A cysteine, the only one in the target, sits in a strand at the site where this minibinder docks. The target is a GTP-binding TrmE family protein from Alphaproteobacteria, or possibly one domain of it.

Target: MVKRHTDTIFALSTAQGKSGVAVIRISGPSSMEALRLLGVKDDISPRVAHCRLLHDSKGRLIDQAVVLYFPKPGSFTGEDVVELQVHGSRAVIRLLYEELQTFIRIAEPGNSPYVHI

Starting binder, 80 residues: MSKEEIKKQHKKLKELVKKADFEDPKQKEFHIELVDEVYSGGKLGDPRKVADELAKKYGFSDKQKEMALSLYKKLVAAVE

Co-folded model of the target and the binder:
Amino acid sequence: MVKRHTDTIFALSTAQGKSGVAVIRISGPSSMEALRLLGVKDDISPRVAHCRLLHDSKGRLIDQAVVLYFPKPGSFTGEDVVELQVHGSRAVIRLLYEELQTFIRIAEPGNSPYVHI
Amino acid sequence: MSKEEIKKQHKKLKELVKKADFEDPKQKEFHIELVDEVYSGGKLGDPRKVADELAKKYGFSDKQKEMALSLYKKLVAAVE
């Protein structure tokens, strides 16, 4: 069975606070592989905060993040979910979108992997 | 925040930090103390002021302190 990366989606969540932190949520079968491509190559324990550096495809540092992993089916979406808490700066968010969209799909409105407020 | 809300947030954040996977044990201990001091006495303290004091205790450079404060904000966001 060929599983296209476009079954995995990501989006910036607007549910997080005003403290200069942005949350990117990734949901779908390739969520952990997307995290690996950002340079986090060790095992991530479910529901445990992991403080990790994120890198682009050229090995350049994007940010230091808090990473959380929620395996299916016990996630908000019922799929594997990875959350990244990062600096809420346009530069960091743009770099993350640029890297992730080469591999997985930006979420459409109404299909966002974030929690309703 | 009420005193009760501060106590609840303190418990949630401390549990998150205690279970968190930090590569450096000093970073983990720094954040445990930071959380306890910021939430001390049912009042919400200033995390920058507390981090200034703790950085001296842990021998953190200014860069290390700023990285730790940045990570603290992300841990707070993760628990909210």

All structures and outcomes here are computed, and none is measured in an experiment.

At the start, binder loop residues 20 to 22 lie along target A49 to R52, including that cysteine, C51. Binder helix 4 covers the neighbouring strands, where its K74 forms a salt bridge with target D63. Each mutant is made from, and compared with, the best design so far, called the template. Substitutions always refer to the binder.

## Mutant 1

Q: What does L71E+L75M do in helix 4?

A: Predicted affinity is much lower. L71 rests against target C51 and Q64; glutamate keeps the C51 contact and hydrogen-bonds to Q64, while M75 still meets target V66. Partly burying a charge probably costs more than the new bond repays.

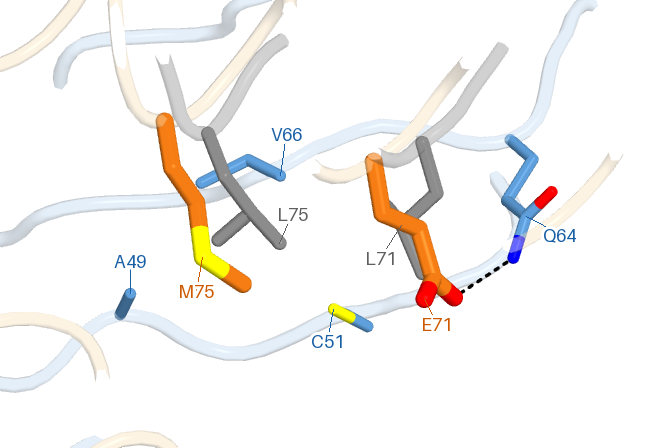
L71E+L75M near target C51, Q64 and V66, with old side chains gray, new ones orange and target residues blue. The close-ups each come from a single predicted structure, whose polar contacts are dashed; the text goes by what most predictions agree on, which may be fewer bonds.

## Mutant 2

Q: How does the loop take A20I+D21I?

A: Predicted affinity falls sharply, and the binder cannot be placed reliably. In the template, A20 touches target A49, while D21 hydrogen-bonds along the target backbone and forms a salt bridge with R52. Isoleucine cannot supply that charge, and its branching may strain the loop.

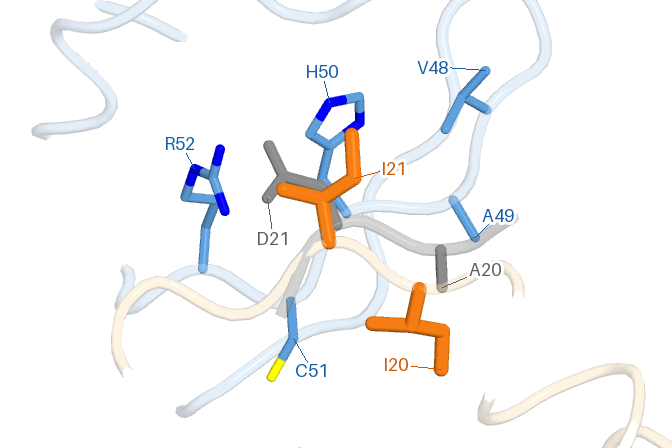
A20I+D21I beside target V48 to R52.

## Mutant 3

Q: What follows from L75V+A78Q?

A: Predicted affinity is far lower. Q78 reaches target L68 as well as Q85, but the shorter V75 only grazes target V66, and binder L16 leaves target A49. Thinner hydrophobic cover may be responsible.

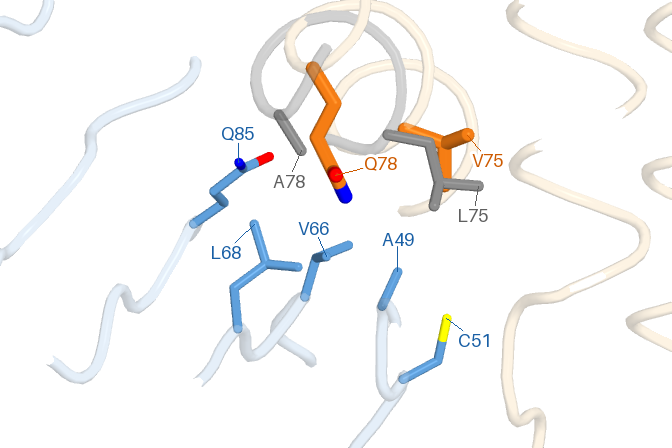
L75V+A78Q with target V66, L68 and Q85.

## Mutant 4

Q: How does D21E+A78H compare?

A: It has much lower predicted affinity. H78 adds contact with target L68 and a hydrogen bond to Q85, but the binder shifts and E21 loses aspartate's bonds to target R52. Either larger side chain could be displacing it.

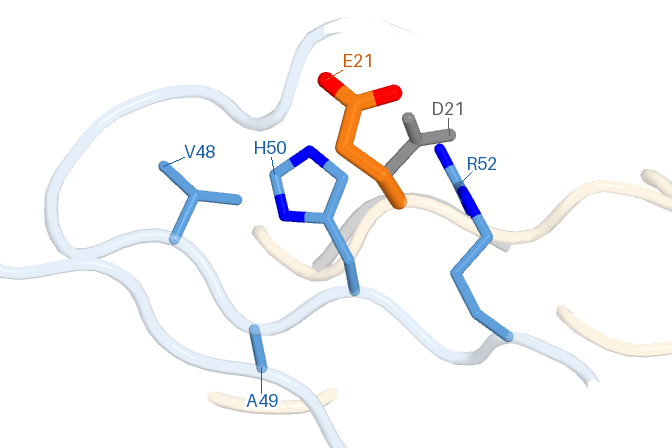
D21E beside target A49, H50 and R52.

## Mutant 5

Q: What happens with L71F+A77E?

A: Predicted affinity drops steeply, with no dependable docking arrangement. A ring may crowd the leucine's space by target C51 and Q64, or glutamate may sit poorly where alanine met target V21.

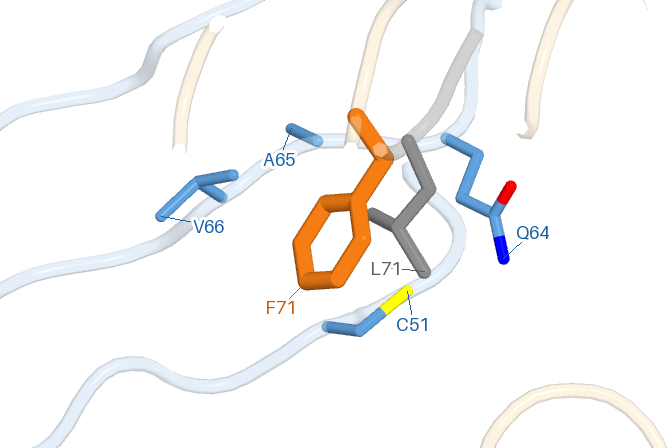
L71F near target C51, Q64 and V66.

## Mutant 6

Q: What is the effect of E23Q+A77N?

A: Predicted affinity is higher, and this becomes the template. Q23 settles against target R52, which glutamate only brushed. N77 keeps alanine's contact with target V21 and adds packing and a hydrogen bond with Q85, a natural pairing of amides. Either substitution could contribute.

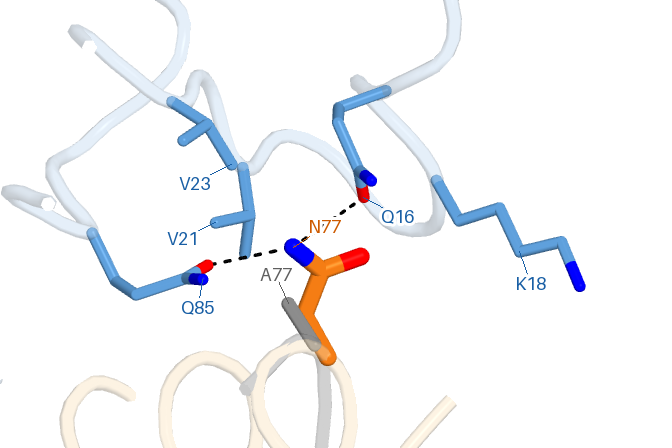
A77N near target V21, V23 and Q85.

## Mutant 7

Q: Where does K73H+A78V lead?

A: To higher predicted affinity, so both substitutions are carried forward. V78 extends alanine's contact with target Q85 to L68, plausibly a good match of compact hydrophobic groups. H73, like the lysine, only skims the target, and binder M67 gains a backbone hydrogen bond with target Q64. The pair shares the credit.

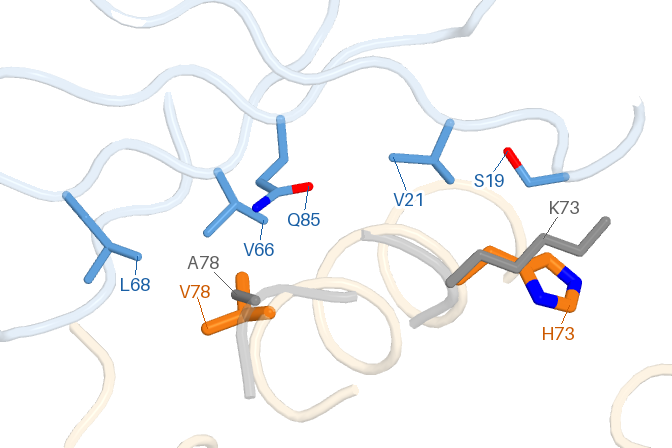
K73H+A78V near target V21, L68 and Q85.

## Mutant 8

Q: What does A68S+L75F do?

A: Predicted affinity is about the same, so the template stays. Binder position 68 has no lasting target contact either way. F75 adds target C51 to leucine's V66 contact, while binder N77 loses its packing against target Q85. There seems to be room for a ring at 75.

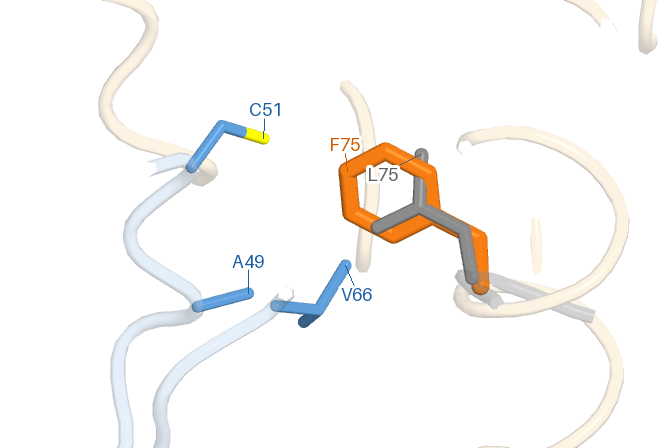
L75F beside target A49, C51 and V66.

## Mutant 9

Q: How does Q23E+N77T fare?

A: Predicted affinity hardly moves. E23 stays against target R52, and T77 touches target V21 and Q85 without asparagine's hydrogen bond. The bond between binder M67 and target Q64 also goes. Neither bond appears essential.

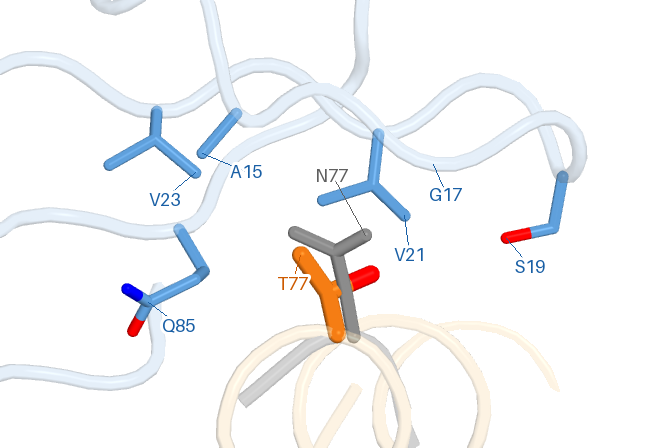
N77T near target V21, V23 and Q85.

## Mutant 10

Q: What comes of A20M+M67L?

A: Much lower predicted affinity. M20 reaches beyond target A49 to C51 and V66, while L67 loses the backbone bond with target Q64. Binder L16, L71 and N77 lose packing against target A49, Q64 and Q85 respectively. Methionine may be wedging the surfaces apart.

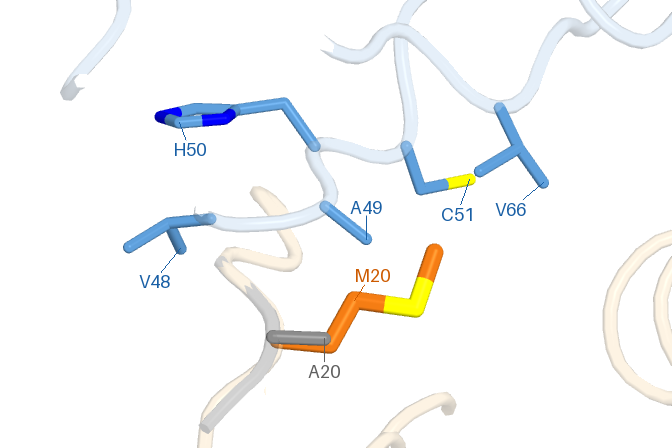
A20M beside target A49, C51 and V66.

## Mutant 11

Q: What about K19Q+L75M?

A: Predicted affinity is essentially unchanged. Position 19 still just skirts target V48, M75 meets target V66 more lightly than leucine, and binder M67 loses its bond. Methionine's acceptability here points to L71E as the likelier cause in mutant 1, although the template has since changed.

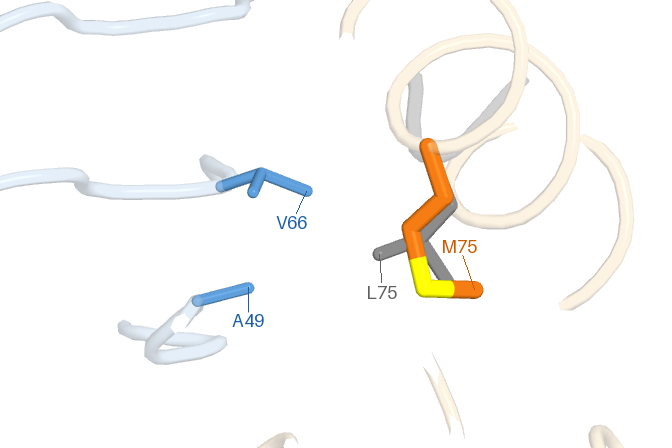
L75M near target A49 and V66.

## Mutant 12

Q: How does the loop respond to A20V+D21E?

A: Predicted affinity is far lower. V20 still meets target A49, and E21 keeps aspartate's bonds, including the salt bridge to target R52, so these contacts do not explain the fall. Binder L16 parts from target A49 and binder K74 from target V66, suggesting that the added bulk disturbs the wider fit.

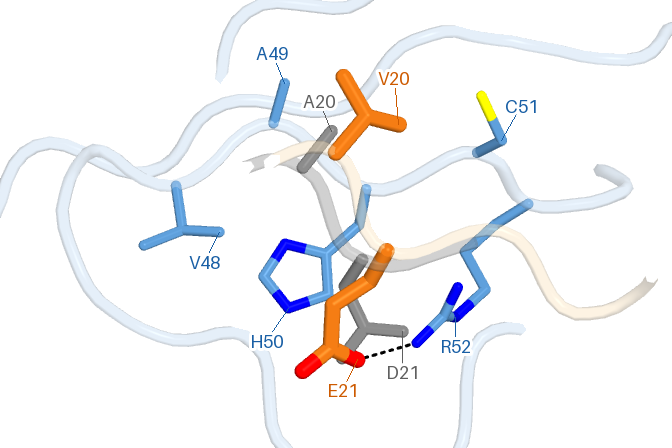
A20V+D21E along target V48 to R52.

## Mutant 13

Q: What results from A20S+F22V?

A: Predicted affinity drops a long way. S20 stays against target A49, but V22 scarcely reaches target C51. Binder D21 loses its backbone bonds with target C51 and R52, and binder Q23 leaves R52. The phenylalanine may brace this loop, though serine could share the blame.

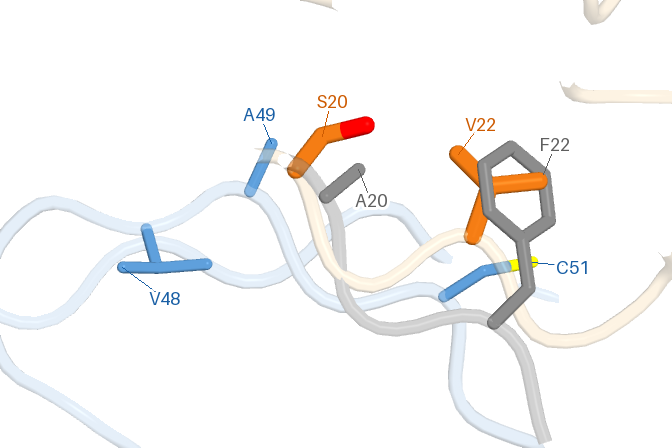
A20S+F22V near target V48, A49 and C51.

## Mutant 14

Q: What does K14Y+Y72F do?

A: It leaves predicted affinity roughly level. Neither position, in helix 1 or helix 4, holds a target contact before or after, which probably explains the tolerance. Binder N77 packs less against target Q85, at no evident cost.

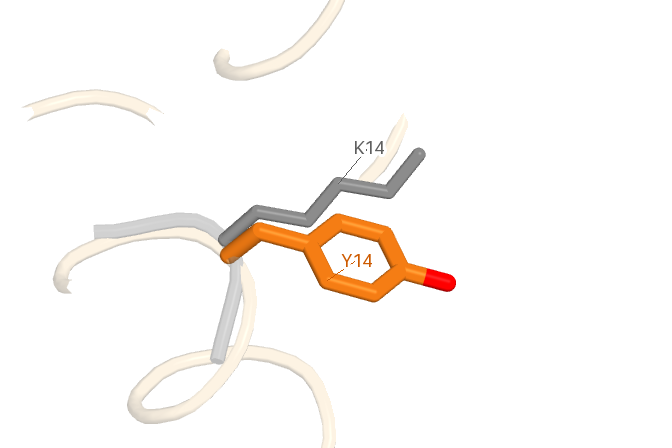
K14Y, with no target residue close enough to draw.

## Mutant 15

Q: How does L16F+L75Y compare?

A: Predicted affinity is lower. F16 keeps leucine's contact with target A49, but Y75 hardly engages target V66, and binder M67, K74 and N77 all lose contacts. Since phenylalanine was tolerated at 75, tyrosine's hydroxyl or the extra bulk at 16 may be responsible.

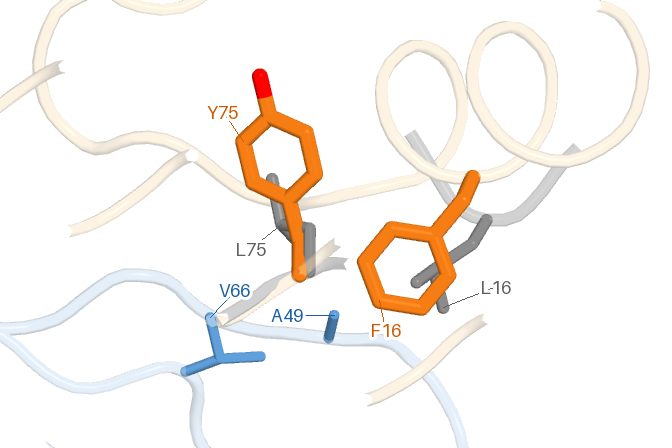
L16F+L75Y near target A49 and V66.

## Mutant 16

Q: What is the effect of P47G+N77A?

A: Predicted affinity holds about steady. Position 47, in helix 3, stays clear of the target. A77 keeps target V21 but gives up Q85, and binder M67 loses its bond. This casts doubt on the asparagine's hydrogen bond as the explanation for mutant 6.

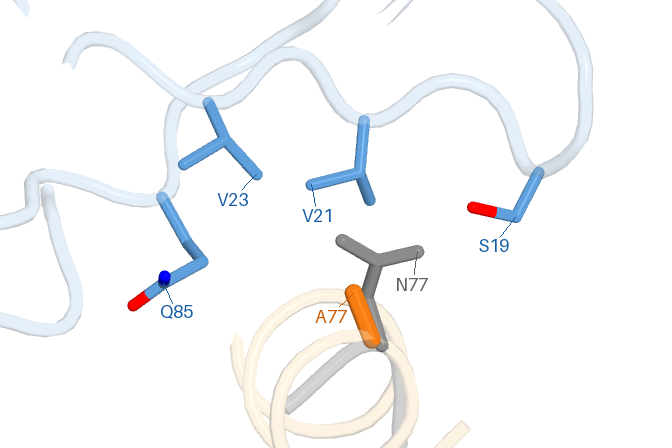
N77A near target V21, V23 and Q85.

## The best design

Mutant 7 is best overall, carrying E23Q+K73H+A77N+A78V. Its predicted affinity is far higher than the starting binder's, and its interface is modelled with confidence.

Final binder: MSKEEIKKQHKKLKELVKKADFQDPKQKEFHIELVDEVYSGGKLGDPRKVADELAKKYGFSDKQKEMALSLYHKLVNVVE

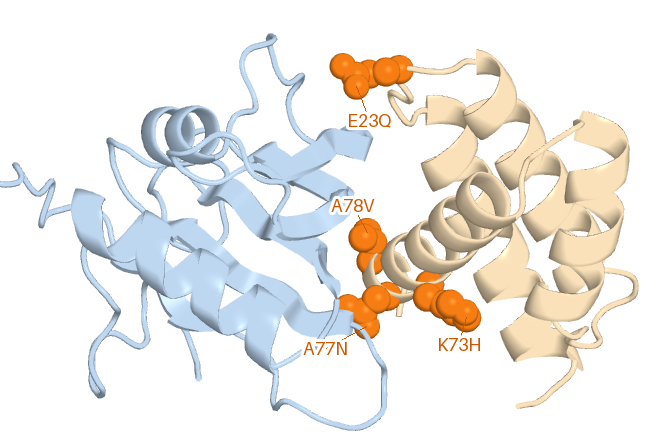
The final complex, target pale blue and binder pale orange, with side chains that differ from the start as orange spheres.

## What the target wants

The predictions favor a loop fitted closely along target A49 to R52: alanine at binder 20, aspartate at 21 for the backbone bonds and salt bridge, and phenylalanine at 22 against the cysteine. Every mutant altering these positions has much lower predicted affinity, though each carries a second substitution.

In helix 4, binder K74 engages target D63, Q64 and H87, and binder S70 hydrogen-bonds to H87; neither is varied. The predictions favor leucine at 71, leucine, methionine or phenylalanine at 75 over target V66, and valine at 78 by target L68. Position 77 accepts asparagine, threonine or alanine, and 23 glutamine or glutamate.

They argue against added bulk at 20 or 21, a charge or ring at 71, and larger polar residues at 78, with the caution that all these come from paired substitutions. An extra contact is no sure gain when the surrounding fit loosens.